The target is the flagellar biosynthesis repressor FlbT from Rhodobacterales.

Target sequence: MALRLTLKPNEKIVINGCVIRNADRRQMLTIENHADIVRGVDLLDEGEAGSPVKNVYFFIQTALLTPAVRDELIPVIHKDLAKLVPVFHEEIGGHIFEAANHVSCRDFYKAMRALRPLIQYEARLLDMLQGKSDDAQVSAAAE

Starting minibinder: SKEFERAYKKQDELFAIVVDTIKELGKAVKDGDKKATKKAKKELSKALKKWYKANKVVMKIMKQ

The predicted pose of the binder on its target:
Amino acid sequence: MALRLTLKPNEKIVINGCVIRNADRRQMLTIENHADIVRGVDLLDEGEAGSPVKNVYFFIQTALLTPAVRDELIPVIHKDLAKLVPVFHEEIGGHIFEAANHVSCRDFYKAMRALRPLIQYEARLLDMLQGKSDDAQVSAAAE
Amino acid sequence: SKEFERAYKKQDELFAIVVDTIKELGKAVKDGDKKATKKAKKELSKALKKWYKANKVVMKIMKQ
């Protein structure tokens, strides 16, 4: 399947684990076959990793992008994922096990994708601490 | 690195407190205890702040 990508000036994109930064002009690429693609909006900066799930996501992202630290991070990632299991209801926690399986297979791209719904759920929990969300959702997650 | 491991151990210890506080909040909400719920929310916010501070040290070491 062919995919057409429009890159903004200076935009970062990750294709099959390869980090590509566009130059100072808008560019178009055609990807002629399958590739694992992470757009810049799905990449976290370290300052954005200020919550437990986002922090694990950032470690997985670092393992994807930085081979030199990959082997050191894998056990840390597994430990962090295991720590999240008792935090979330079993239905939501399935995303944690999916991510852990992908990390074990060194498929960090799929592990990041598996955690996306959990990041959204974490955001709702944190909003509840500021009084923006229904307390009932937190009780179900904490069980 | 040993510097990373020490920083991560501290962050890990604080995260255990975050987990305990989340469980306390969940119980308080389930029991309908509004006073305990308010107290648990305050304690969770405090635990997350301490965790976040320790996590910044871990992230700084990773950049080196």

All structures and binding effects here are computed, not measured, and may be mistaken.

## Variant 1

Q: In what direction, if any, would Ile17→Val + Tyr52→Asp + Asn55→Ala move the starting design's binding?

A: Sharply downward, by prediction, so the start remains the template, the best design so far. Binder Tyr52 lay against target Gly50, binder Asn55 hydrogen-bonded to target Ala49 and Asn55, and Ile17 had no steady contact. The variant cannot be docked reliably, and no single edit can be blamed.

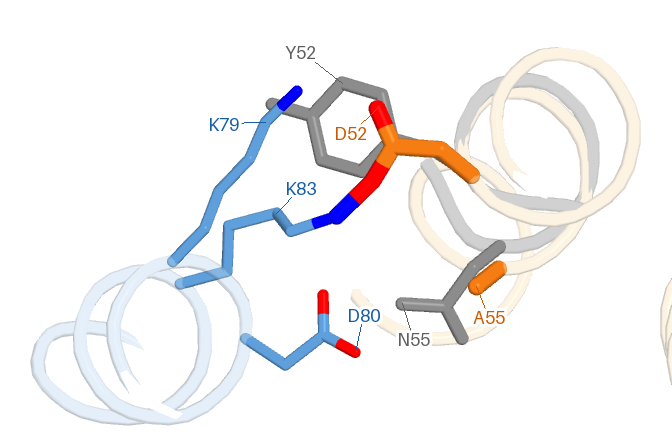
Tyr52→Asp + Asn55→Ala near target Lys79, Asp80 and Lys83, with the old binder overlaid on the new pose (old side chains gray, new orange, target blue). The close-ups each come from a single predicted structure, whose polar contacts are dashed; the text counts only contacts that most of the models share.

## Variant 2

Q: Does Met59→Gln help or hurt?

A: Neither, as modelled. Methionine packed against target Glu46, Phe58 and Phe59. Glutamine instead hydrogen-bonds to the target's Ala49 backbone while binder Val58 reaches Phe59, apparently an even trade. The template keeps methionine.

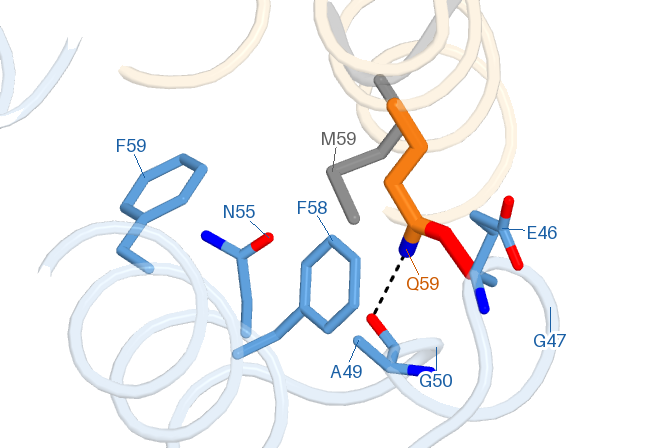
Met59→Gln beside target Glu46, Ala49 and Phe59.

## Variant 3

Q: Is Tyr8→Val + Val29→Tyr + Met59→Glu likely to strengthen binding?

A: No, it is predicted to weaken it greatly. No dependable pose emerges, but valine cannot make Tyr8's hydrogen bonds to target Asp80 and Lys83, and glutamate, unlike the tolerated glutamine, may repel target Glu46.

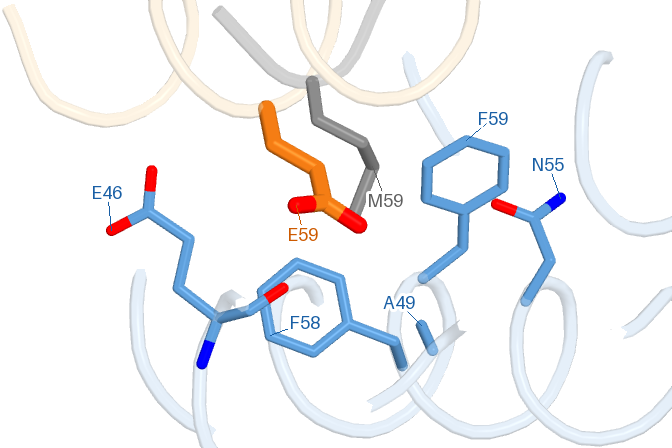
Met59→Glu beside target Glu46, Phe58 and Phe59.

## Variant 4

Q: Which way, if any, would Lys30→Met + Lys41→Tyr move binding?

A: Downward, in the prediction. The lysines formed salt bridges with target Glu143 and Asp135, respectively, which neutral replacements cannot do. With the new pose uncertain, that explanation is tentative.

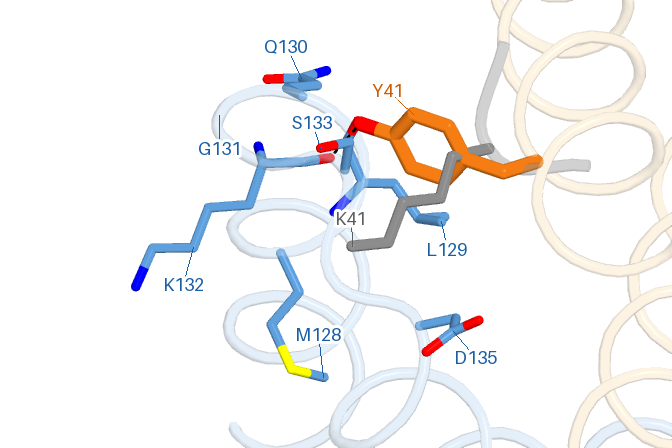
Lys41→Tyr near target Met128, Leu129 and Asp135.

## Variant 5

Q: Does Ser45→Ala help or hurt?

A: Neither is expected. Serine only grazed target Leu129 and alanine makes no lasting contact, so little changes at the interface.

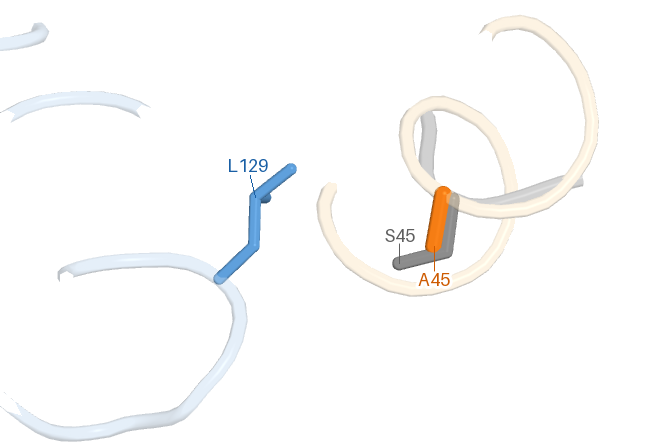
Ser45→Ala near target Leu129.

## Variant 6

Q: Is Asp12→Asn + Phe15→Val + Trp51→Phe likely to strengthen binding?

A: No, predicted binding falls steeply. Asp12 paired with target Lys83, Phe15 rested on target Pro52, Lys83 and Leu84, and Trp51 covered the target's Gly50–Pro52 stretch. Removing a charge while shrinking both aromatics may explain why no convincing pose remains.

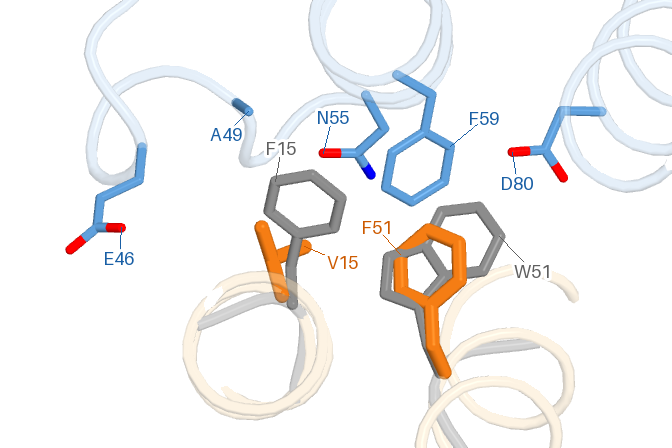
Trp51→Phe + Phe15→Val near target Ala49, Asn55 and Asp80, with the old binder overlaid on the new pose.

## Variant 7

Q: In what direction, if any, would Phe15→Asn alone move binding?

A: Downward, as computed. The pose is unreliable, but a small polar amide probably cannot replace a ring lying against the hydrocarbon of target Pro52, Lys83 and Leu84.

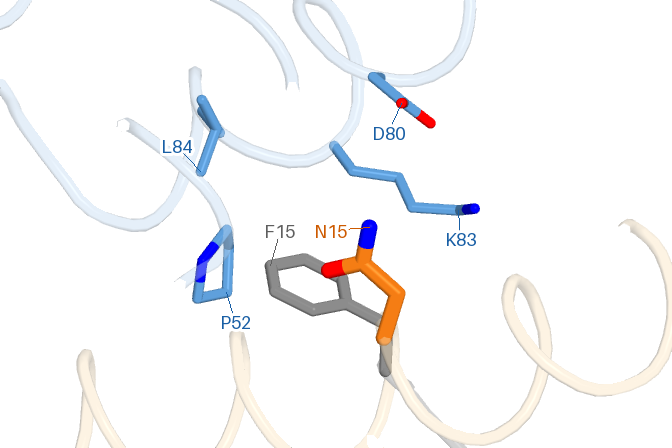
Phe15→Asn beside target Pro52, Lys83 and Leu84.

## Variant 8

Q: Does Ile22→Leu + Gly26→Asp + Lys30→Arg help or hurt?

A: It helps predicted binding and becomes the template. Leu22 keeps isoleucine's contact with target Val87 and adds Pro52 and Phe88. Where glycine offered almost nothing, Asp26 meets target Phe88 and Leu125 and hydrogen-bonds to Tyr121. Arg30 exchanges the salt bridge to target Glu143 for a hydrogen bond to His89.

Binder Lys41 loses its bridge to target Asp135, but the first helix's broader grip plausibly outweighs that. The credit cannot be divided among the edits.

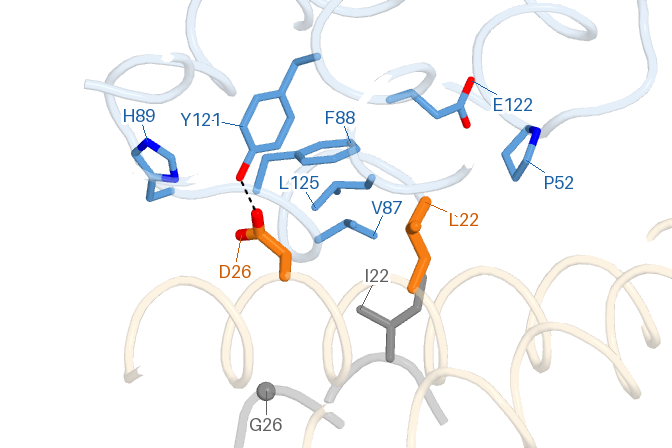
Ile22→Leu + Gly26→Asp among target Val87, Phe88 and Tyr121.

## Variant 9

Q: Is Val19→Ala + Leu44→Arg + Leu48→His likely to strengthen binding?

A: No, it is predicted to be neutral. Packing on target Lys83, Val87 and Leu129 thins, while Arg44 forms a salt bridge with target Asp135 and His48 hydrogen-bonds to the target's Gly50 backbone. Polar gains may offset hydrophobic losses.

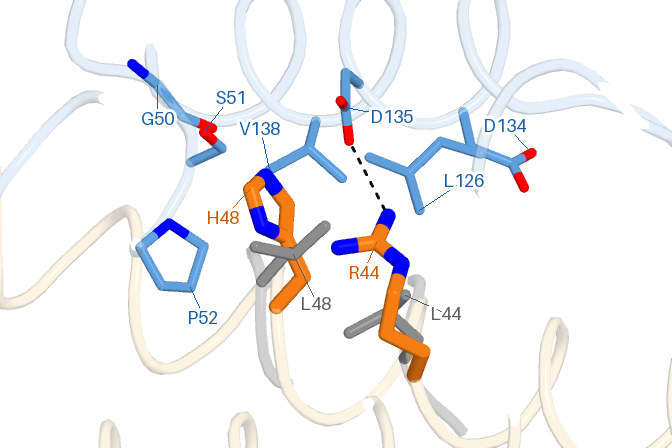
Leu48→His + Leu44→Arg near target Gly50, Leu126 and Asp135.

## Variant 10

Q: Which way, if any, would Ala16→Ser + Asp26→Ser + Arg30→Lys move binding?

A: Neither way; modelled binding stays put. Ser26 preserves the hydrogen bond to target Tyr121, Lys30 still touches target His89, and Ser16 bonds to target Lys83. Position 26 seems not to require a charge.

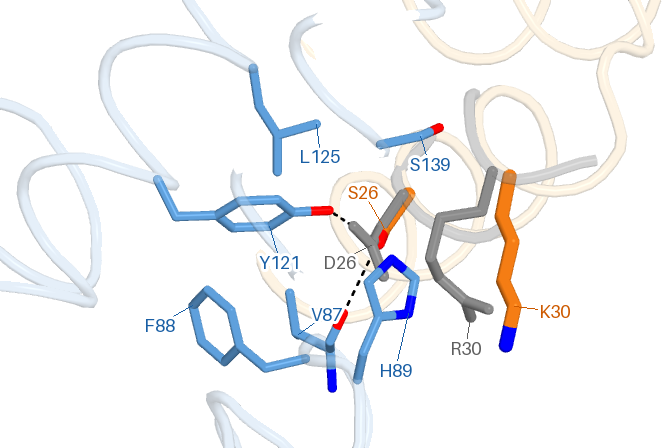
Asp26→Ser + Arg30→Lys beside target Val87, His89 and Tyr121.

## Variant 11

Q: Does Tyr8→Ile + Phe15→His help or hurt?

A: It hurts, by prediction. Ile8 still touches target Val76 but lacks the hydrogen bond to Asp80. His15, smaller and more polar than phenylalanine, retains target Lys83 while losing Pro52, Asp80 and Leu84.

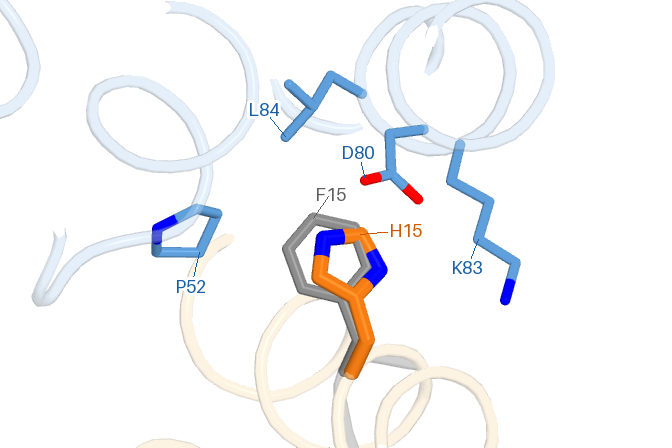
Phe15→His among target Pro52, Asp80, Lys83 and Leu84.

## Variant 12

Q: Is Lys23→Arg likely to strengthen binding?

A: No, the computed effect is neutral. Both long, positive side chains lie against target Pro86 and Val87, apparently doing the same job.

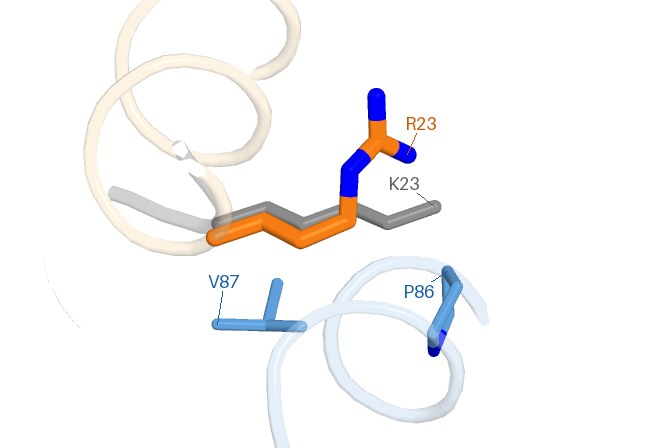
Lys23→Arg beside target Pro86 and Val87.

## Variant 13

Q: In what direction, if any, would Tyr8→Ile + Lys23→Arg + Asp26→Thr move binding?

A: No direction; predicted binding holds steady. Ile8 stays on target Val76 and Arg23 on target Pro86 and Val87, while Thr26 merely brushes target Tyr121. Since Ile8 is tolerated here, His15 becomes the likelier cause of variant 11's decline.

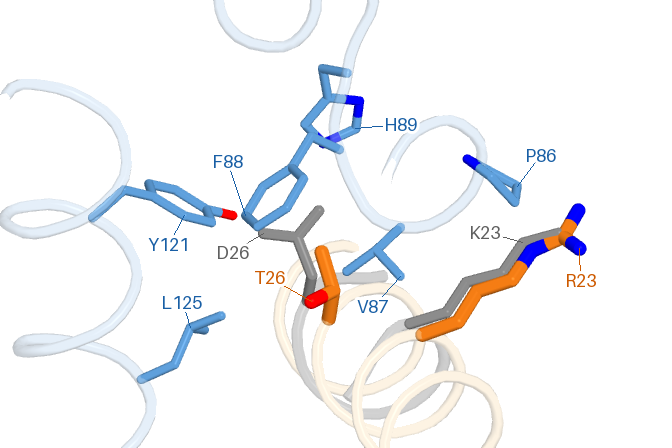
Asp26→Thr + Lys23→Arg near target Pro86, Val87 and Tyr121.

## Variant 14

Q: Does Lys41→Ala + Ser45→Ala help or hurt?

A: It helps, as modelled, and both edits join the template. Ala41 still touches target Met128 but loses lysine's backbone hydrogen bond there and its contact with Leu129, which binder Ala45 only skims. These contacts do not explain the gain, though alanine may stabilize the helix. Ser45→Ala was neutral on the earlier template, suggesting that position 41 or the combination matters.

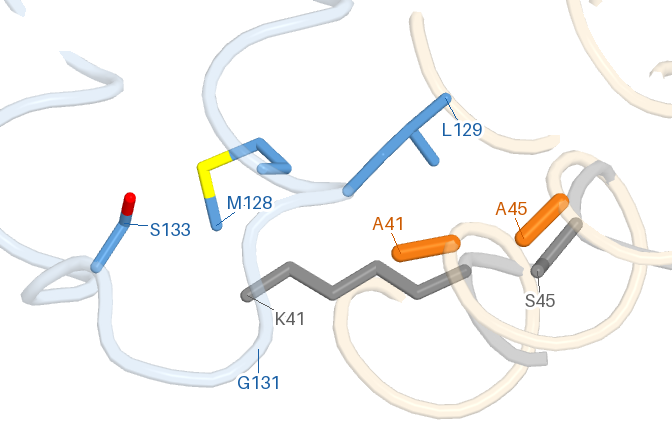
Lys41→Ala + Ser45→Ala beside target Met128 and Leu129.

## Variant 15

Q: Is Leu22→Lys + Asp26→Leu + Leu48→Pro likely to strengthen binding?

A: No, far weaker binding is predicted. Without a trustworthy pose, there are several suspects. Lysine brings charge where Leu22 met hydrophobic target Pro52, Val87 and Phe88; Leu26 cannot hydrogen-bond to target Tyr121; and proline may break the binder's second helix.

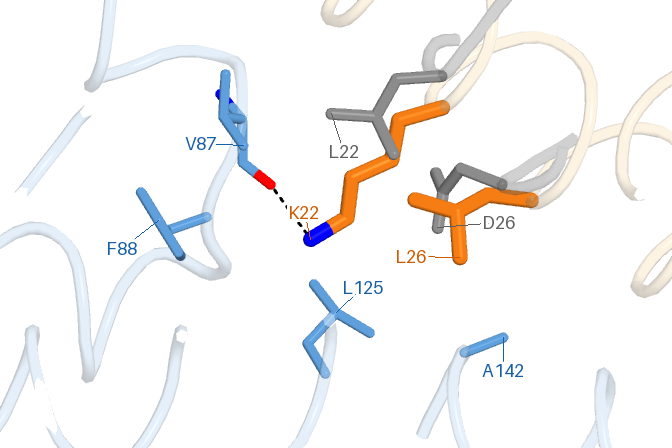
Leu22→Lys + Asp26→Leu near target Val87, Phe88 and Leu125, with the old binder overlaid on the new pose.

## Variant 16

Q: Which way, if any, would the binder edit Asn55→Arg move binding?

A: It is expected to stay put. Arginine keeps the hydrogen bond to target Asn55 and reaches the backbones of target Glu46 and Ala49. The cost of immobilizing a flexible side chain may cancel the benefit.

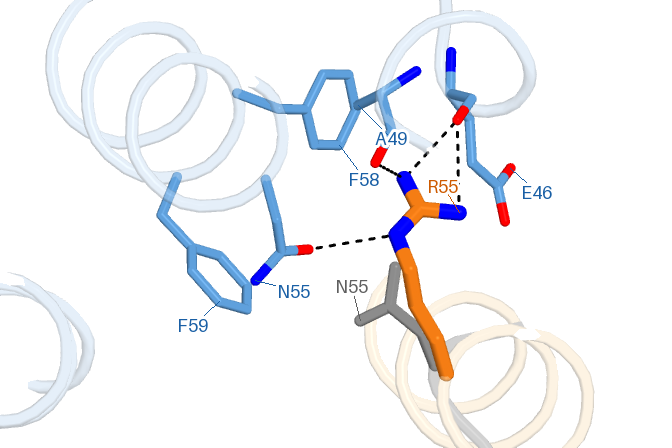
Asn55→Arg beside target Glu46, Ala49 and Asn55.

## Variant 17

Q: Does Val18→Lys + Val29→Ser + Asn55→Asp help or hurt?

A: It hurts predicted binding severely, leaving the pose unresolved. Val18 sat on target Pro52, and Val29 on target Leu125 and Val138, nonpolar surfaces that probably suit lysine and serine poorly. Aspartate also lacks asparagine's hydrogen-bond donor.

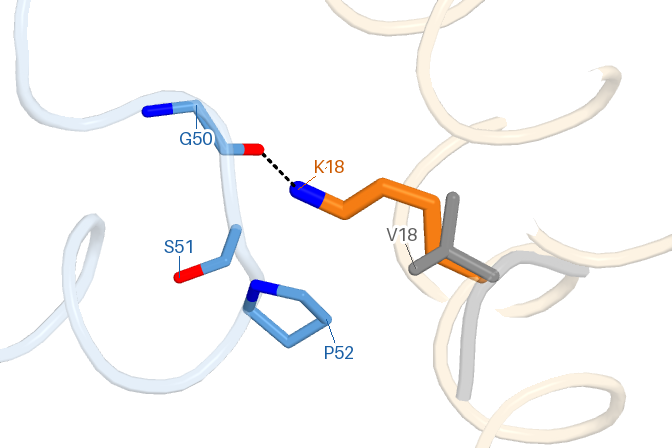
Val18→Lys near target Gly50, Ser51 and Pro52.

## Variant 18

Q: Is Tyr52→Arg likely to strengthen binding?

A: Yes, according to the prediction, and it enters the template. Tyrosine simply leaned on target Gly50; arginine also hydrogen-bonds to its backbone, and binder Val58 gains contact with target Phe59. A long hydrogen-bond donor plausibly suits this loop's carbonyl oxygen.

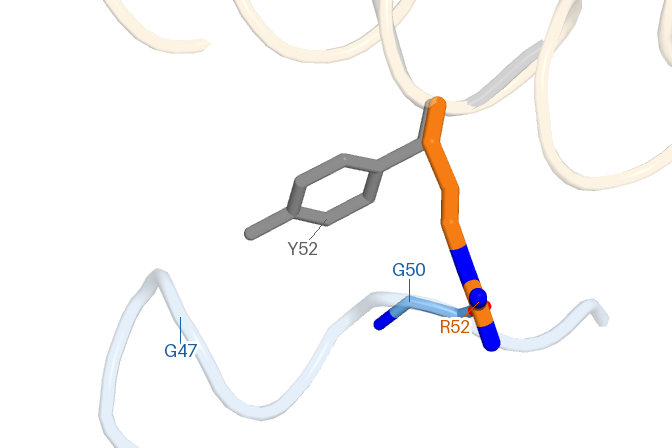
Tyr52→Arg near target Gly47 and Gly50.

## Variant 19

Q: In what direction, if any, would Leu44→Asp + Asn55→Ile move binding?

A: Downward, as computed. Asp44 gives up leucine's packing on target Leu129. Ile55 touches target Asn55, but its side chain cannot hydrogen-bond there or to target Ala49. Either loss could be responsible.

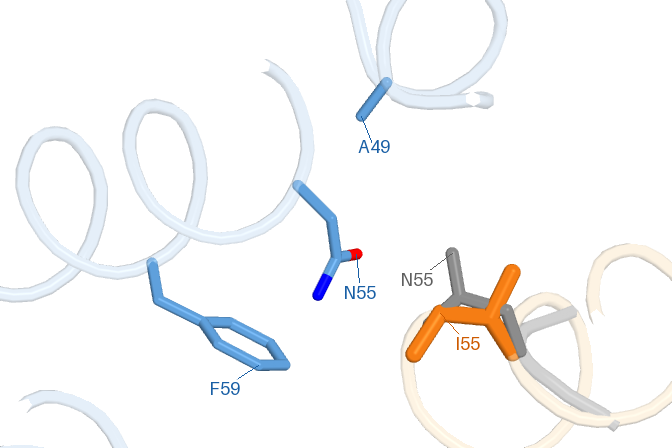
Asn55→Ile beside target Ala49, Asn55 and Phe59.

## What the predictions favor

The best design is variant 18, predicted to bind far better than the start. It carries Ile22→Leu + Gly26→Asp + Lys30→Arg + Lys41→Ala + Ser45→Ala + Tyr52→Arg.

Final sequence: SKEFERAYKKQDELFAIVVDTLKELDKAVRDGDKKATKKAAKELAKALKKWRKANKVVMKIMKQ

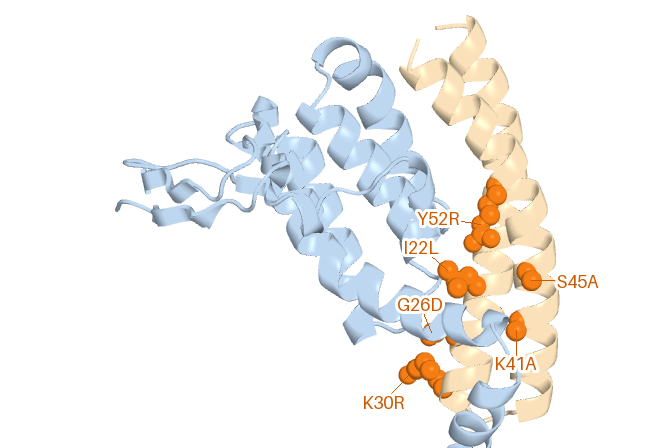
The final complex, with the target pale blue, the binder pale orange and side chains changed from the start as orange spheres.

On the binder's first helix, the predictions favor a hydrophobic stripe of Phe15, Val18 and Leu22 facing target Pro52, Leu84, Val87 and Phe88, with Val29 on target Leu125. A small polar residue at 26 and a long basic one at 30 suit target Tyr121 and His89.

On the second helix, they favor alanines at 41 and 45, and hydrogen-bond donors at 52 and 55 facing the target's Ala49–Gly50 backbone, with binder Trp51 retained alongside. Binder position 23 tolerates arginine, and 59 glutamine.

The clearest thing to avoid is a small polar replacement for Phe15. Less certainly, because the edits came in groups, the predictions disfavor lysine in the hydrophobic stripe, proline within a helix, and acidic residues at binder positions 52, 55 and 59.